# Minibinder variants against an Actinomycetota plasmid stabilization protein

The target was a plasmid stabilization protein from Actinomycetota.

Target sequence: MSEPGEGYRLVMARSAARALATVPEKVATAVYEFVTGPLPENPRRVGKPLDPPLAPACSARRGTYRVLYLINDANRTVEVTAISHRADAYRSSS

Starting binder sequence: DDKYYRLMMKNNFSSKKVREITKKMTSIDLLKLFMELFAAIARVGESKEAKERGIRVSKLVIEELQRRRPKKGSNLWIILKLMEEIFNQ

This is the structural model for those sequences.
């Protein structure tokens, strides 16, 4: 395969996985579809890097939820470190 | 938390003991264990033995969640599908 964006292996932090267990089922389905498809396919396209002190973590905003993640090019992995839903995102974004 | 992981480690992660322990764990604790094991598998520099052990134990965790037959569409079912996707990548 000649394309550098062949894709990344997905890794998920325990805290992010726990958050997935607590969000509404429709949000959990949407997060599942995102983290198993677009995110590992091209993690730099679907989100943006955060400013310090959260750098080099990235954030992808997907309607009512936001996914934080780390790209590791050495391992070819994308690690989802946090998932926040509208209530948390509302407080954070103000 | 870490108590089940430490108990498995004390028993050298034998498949018999891992099965016994996973049957006693909550589904949330199984999820956390799987994600920690798979993060370890993905680390640069991890030994071949540790990766193989992590794969074996991760499979046993998936099997226990499958045995519980989570309701289709539930968060637990979605998480199980995610674990299967991660494991098979």
């Amino acid at each position: 395969m000649s394309e550098p964006g062949e894709g990344y292996r997905l890794v998920m932090a325990r805290s992010a996985a726990r958050a997935l267990a607590t969000v509404p089922e429709k949000v959990a389905t949407a997060v599942y579809e995102f983290v198993t498809g677009p995110l590992p396919e091209n993690p730099r396209r679907v989100g943006k890097p955060l400013d310090p002190p959260l750098a080099p973590a990235c954030s992808a905003r997907r309607g009512t939820y936001r996914v934080l993640y780390l790209i590791n090019d050495a391992n070819r992995t994308v690690e989802v470190t946090a998932i926040s839903h509208r209530a948390d995102a509302y407080r954070s974004s103000s | 938390d870490d108590k089940y992981y430490r108990l498995m480690m004390k028993n050298n992660f034998s498949s018999k003991k891992v099965r016994e322990i996973t049957k006693k764990m909550t589904s949330i604790d199984l999820l956390k264990l799987f994600m920690e094991l798979f993060a370890a598998i993905a680390r640069v520099g991890e030994s071949k033995e540790a990766k193989e052990r992590g794969i074996r134990v991760s499979k046993l965790v998936i099997e226990e969640l499958q045995r519980r037959r989570p309701k289709k569409g539930s968060n637990l079912w979605i998480i199980l599908k995610l674990m299967e996707e991660i494991f098979n990548q």

All structures and binding effects described here were computed rather than measured.

1. With Phe38→Gln, the predicted interface was likely better than that of the starting design. Phe38, in binder helix 3, had only grazed target Leu10, and glutamine made no lasting contact. Binder Val44 also lost its packing on target Asn75, so the contacts did not explain the gain. The mutation was carried forward.

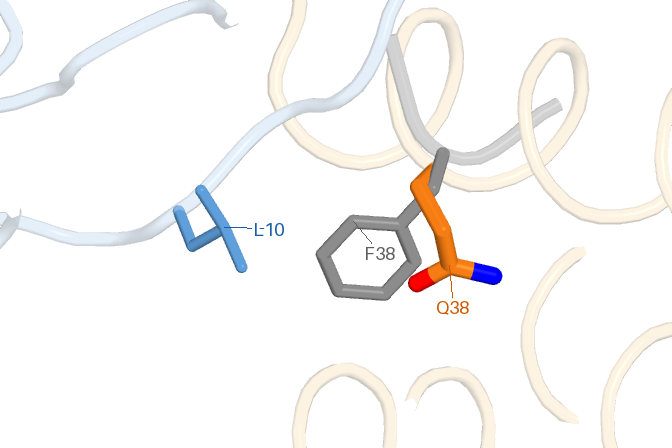
Phe38→Gln near target Leu10, with the old side chain in gray, the new one in orange and target residues in blue. Here and below, any dashes link polar atoms that lie close in one sampled model; only those that persist from model to model count as bonds in the text.

2. Together, Lys32→Ser, Leu82→Met and Gln89→Trp appeared detrimental to predicted binding and were dropped. Ser32 only brushed target Arg14, where lysine had packed, and Met82 kept target Tyr32 but lost Met12. Trp89 gave up the packing and hydrogen bonds to target Arg9 and Leu10. The binder shifted, and its Asp29 replaced Glu36 in the salt bridge to target Arg14. No single mutation could be blamed.

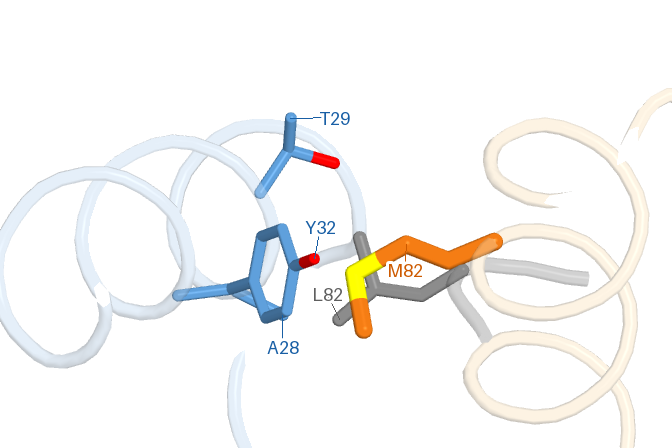
Leu82→Met with target Ala28, Thr29 and Tyr32, the old binder superimposed on the new pose.

3. The model suggested that Ile86→Glu left affinity far lower than before, and it was discarded. Ile86, in binder helix 5, had rested on Leu10 and Met12 of a target strand. The variant could not be placed reliably, probably because burying a charge against these nonpolar side chains is costly.

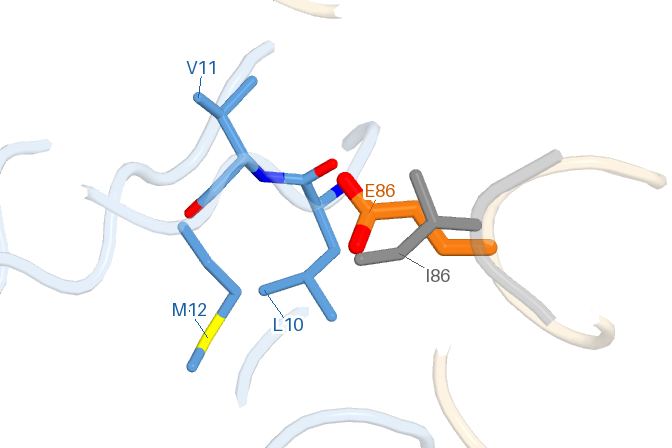
Ile86→Glu overlaid on the earlier pose, with target Leu10, Val11 and Met12.

4. The Ile78→Asn design was predicted to bind far more weakly than the best design so far and was set aside. Ile78, also in binder helix 5, had packed against Ala28, Thr29 and Tyr32 on a target helix. No dependable binding arrangement emerged with asparagine, suggesting that this patch needs a hydrophobic partner.

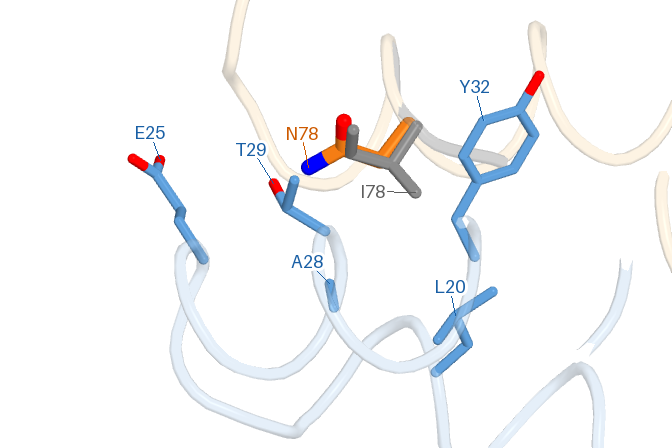
Ile78→Asn overlaid on the earlier pose, with target Leu20, Glu25, Ala28, Thr29 and Tyr32.

5. With Glu36→Leu, Ser74→His and Ile86→Val, the computed interface was likely far worse than that of the best design so far, and none was kept. Leu36 still touched target Arg14 but could not form glutamate's salt bridge. His74 packed on target Glu25, which serine had only skimmed, while the smaller Val86 held target Leu10 but lost Met12. Either loss may have mattered, but the mutations were not tested separately.

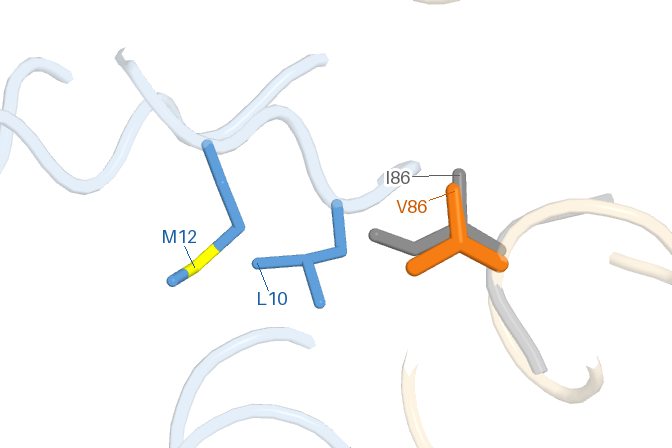
Ile86→Val with target Leu10 and Met12.

6. Asn75→Leu appeared highly detrimental to modelled binding and was rejected. Asn75, in binder helix 5, had hydrogen-bonded to the backbone of target Leu20 and Val23, which a leucine side chain cannot do. Leucine's packing on target Ala21 and backbone hydrogen bond to Glu25 apparently did not compensate. Binder Ile79 also lost contact with target Ala21.

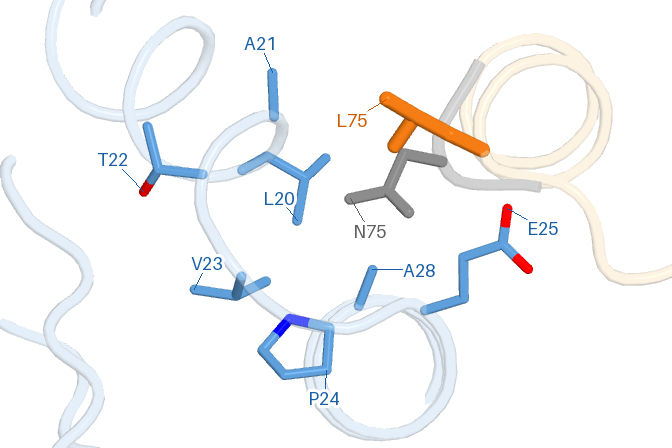
Binder Asn75→Leu with target Leu20 through Glu25 and Ala28.

7. Gln89→Leu left predicted affinity much lower than before and was not retained. The binder's last residue had packed on target Arg9 and Leu10, with hydrogen bonds from its own backbone to Arg9 and to the backbone of Leu10. The leucine variant had no convincing position on the target, so the glutamine amide may help fasten this end to the strand.

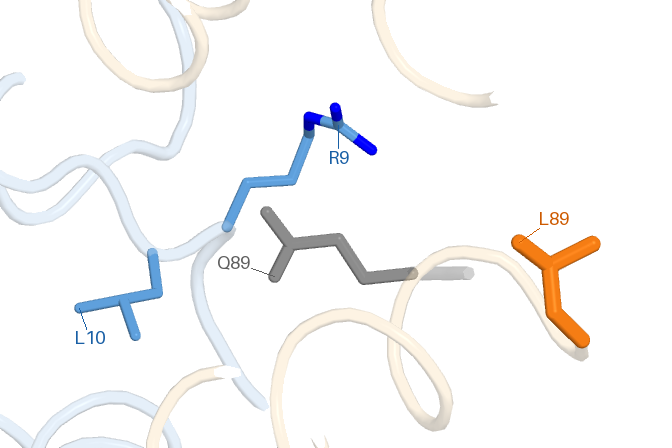
Gln89→Leu overlaid on the earlier pose, with target Arg9 and Leu10.

8. The Asn75→Trp design was expected to bind far more weakly than the best design so far and was dropped. Tryptophan lay against target Leu20, Ala21 and Glu25 and made a backbone hydrogen bond to Glu25. As with leucine, asparagine's hydrogen bonds vanished and binder Ile79 lost target Ala21. Bulk seemed a poor substitute for polar contacts.

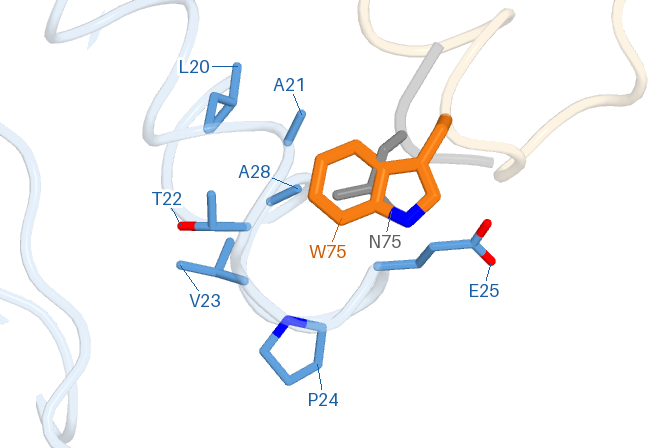
Binder Asn75→Trp with target Leu20 through Glu25 and Ala28.

9. For Asn75→Phe, the predicted interface was likely far worse than that of the best design so far, so asparagine stayed. The complex was too uncertain to read contacts from. Like the other replacements here, phenylalanine lacks the side-chain amide that presumably anchored the binder to the target backbone.

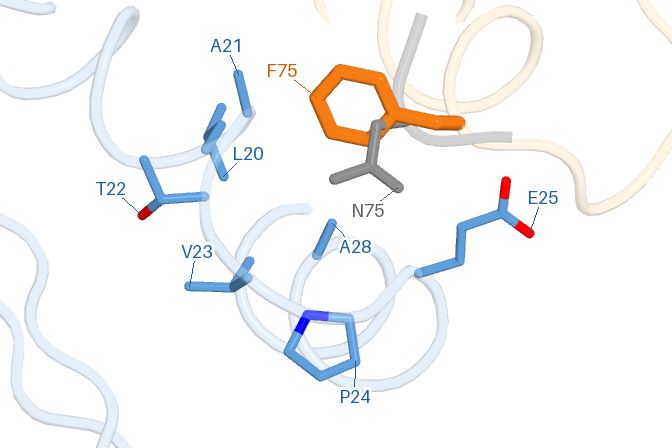
Binder Asn75→Phe with target Leu20 through Glu25 and Ala28.

10. Lys32→Arg appeared to harm predicted binding and was not kept. Lys32, in binder helix 3, had packed on target Arg14 despite the like charge of target Arg18 nearby. Arginine kept the positive charge but hardly reached Arg14, so lost packing may have been the cost.

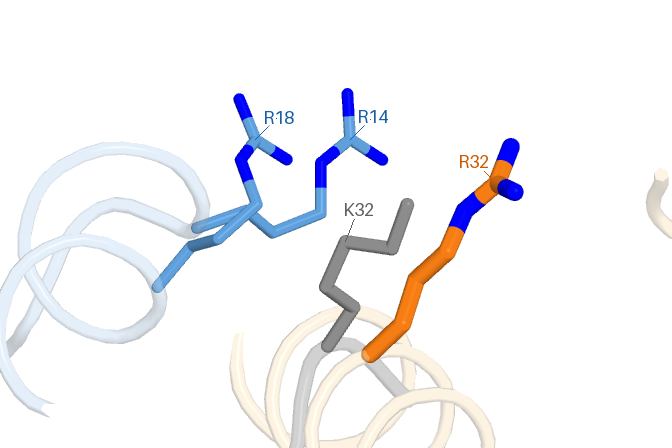
Lys32→Arg with target Arg14 and Arg18.

11. The model suggested that Glu85→Val raised affinity, and it was carried forward. Glu85, in binder helix 5, had packed only on target Thr36, whereas valine also met target Tyr32. A compact nonpolar side chain plausibly suited the aromatic ring better. The gain came even though binder Asn75 stopped packing on target Glu25.

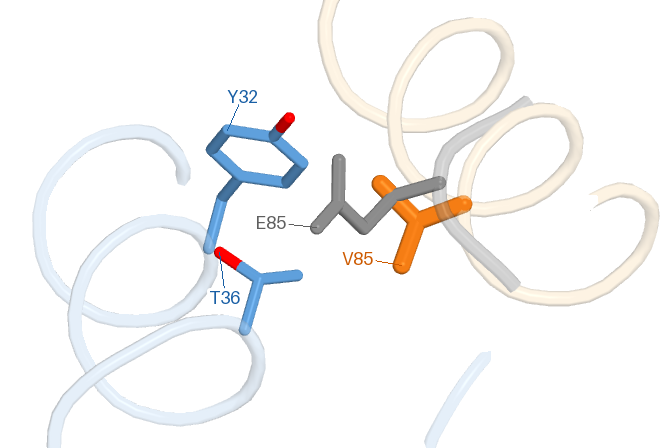
Glu85→Val with target Tyr32 and Thr36.

12. The Asp2→Gly design was predicted to bind more strongly than the best design so far and took its place. Binder Asp2, in a loop, had formed a salt bridge with target Arg14 in the starting design but by now had no stable contact. Glycine had none either, leaving the improvement unexplained.

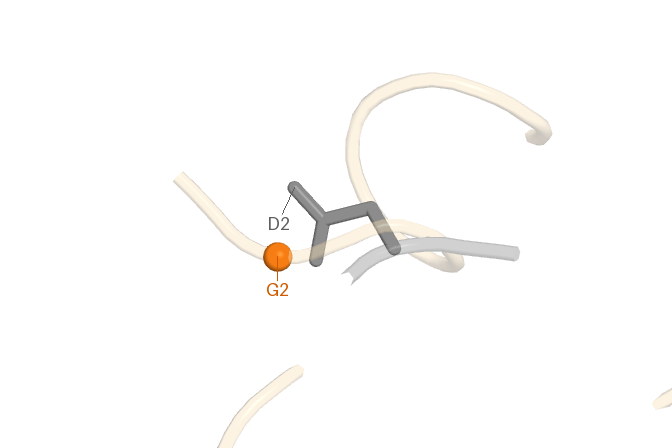
Asp2→Gly, with no target residue close enough to draw.

13. With Lys32→Gly, the computed interface was likely worse than that of the best design so far, and lysine was retained. Both residues only grazed target Arg14 in this comparison, so the local contacts explained little. Binder Ile86 lost its packing on target Met12, which may indicate an indirect effect.

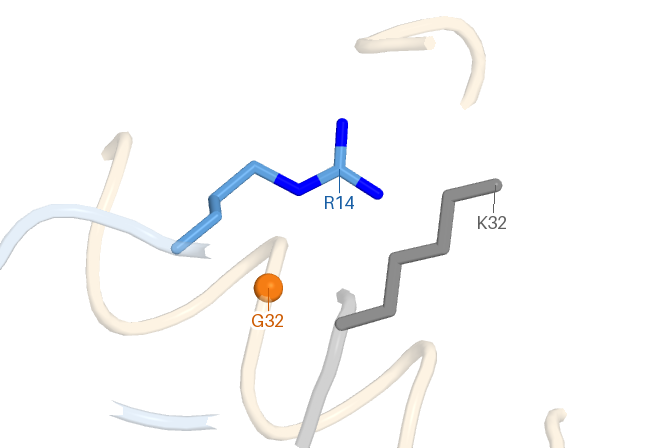
Lys32→Gly with target Arg14.

14. Ile79→Leu, Val85→Asp and Ile86→Trp together appeared very damaging to predicted binding and were discarded. Binder Ile79 had contacted target Leu20 and Ala21, Val85 had met target Tyr32 and Thr36, and Ile86 had rested on target Met12. The variant found no reliable placement. Altered branching, added charge or excess bulk could each have contributed.

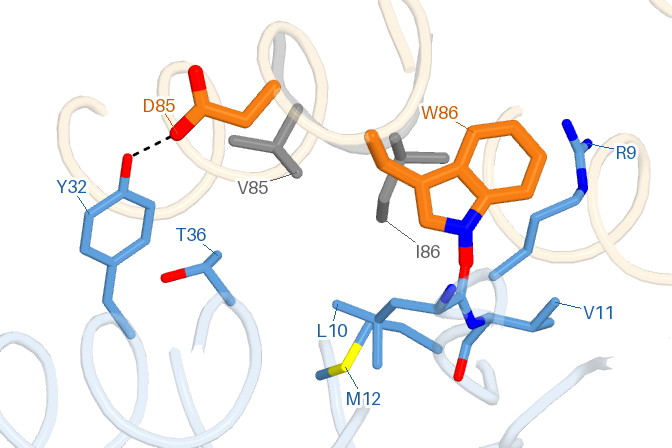
Ile86→Trp and Val85→Asp with target Arg9 through Met12, Tyr32 and Thr36.

15. The model suggested that Leu31→Gly, Gly73→Asn and Ile86→Met left affinity higher than before, and all three were carried forward. Met86 spread across target Leu10, Val11 and Met12, where isoleucine had most recently packed only on Met12. Gly31 gave up leucine's packing on target Ala17 and Arg18, and Asn73, like glycine, merely brushed target Glu25. Elsewhere, binder Ile28 reached target Ala21 and binder Gln38 hydrogen-bonded to target Arg9, although binder Met35 lost target Arg14 and binder Lys32 neared the like charge of target Arg18. Methionine's flexible reach may have helped, but its contribution was not isolated.

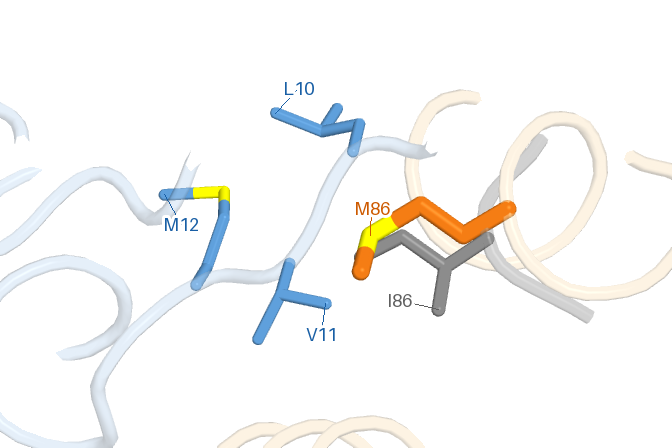
Ile86→Met with target Leu10, Val11 and Met12.

16. The Ile79→Glu design was predicted to bind far more weakly than the best design so far and was rejected. Ile79, in binder helix 5, had covered target Leu20 and Ala21, while glutamate only skimmed target Ala17. Binder Ile28 and Gln38 also lost their new contacts. A carboxylate was probably ill suited to this nonpolar surface.

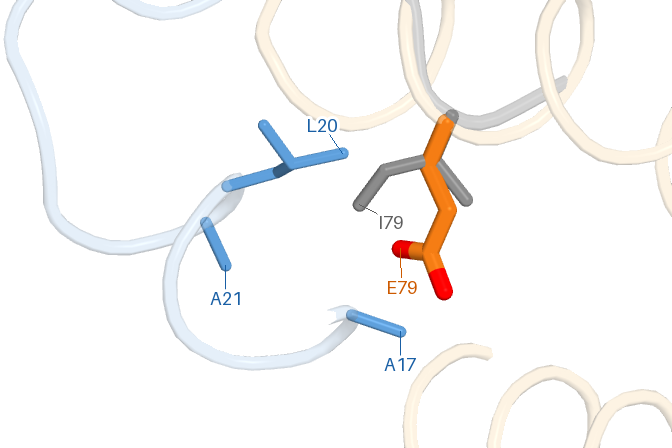
Ile79→Glu with target Ala17, Leu20 and Ala21.

Design 15 was the best overall, carrying Asp2→Gly, Leu31→Gly, Phe38→Gln, Gly73→Asn, Glu85→Val and Ile86→Met. Its interface was modelled with confidence, and its predicted binding was far better than that of the starting design.

Final binder sequence: DGKYYRLMMKNNFSSKKVREITKKMTSIDLGKLFMELQAAIARVGESKEAKERGIRVSKLVIEELQRRRPKKNSNLWIILKLMEVMFNQ

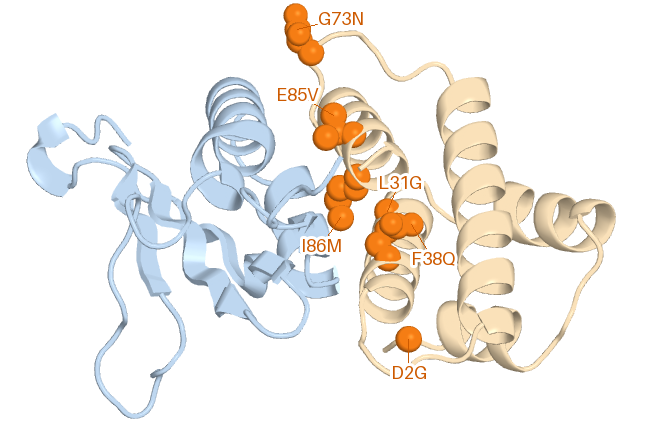
The final complex, with the target in pale blue, the binder in pale orange and side chains that differ from the start as orange spheres.

Against this target, the predictions favored a hydrophobic face on binder helix 5. Ile78 and Ile79 covered the target's helical surface around Leu20, Ala21, Ala28 and Tyr32, Leu82 spanned target Met12 and Tyr32, and Val85 met target Tyr32 and Thr36. Methionine or isoleucine at binder position 86 suited the target strand from Leu10 to Met12. Amide side chains were preferred at either end of this face, where binder Asn75 and Gln89 hydrogen-bonded to the target backbone. On helix 3, the favored binder had Met35 against target Met12 and Ala17, Glu36 paired with target Arg14, Gln38 bonded to target Arg9, and lysine rather than arginine or glycine at position 32. The predictions argued most strongly against putting glutamate at binder position 79 or 86, asparagine at 78, or hydrophobic side chains in place of the amides at 75 and 89.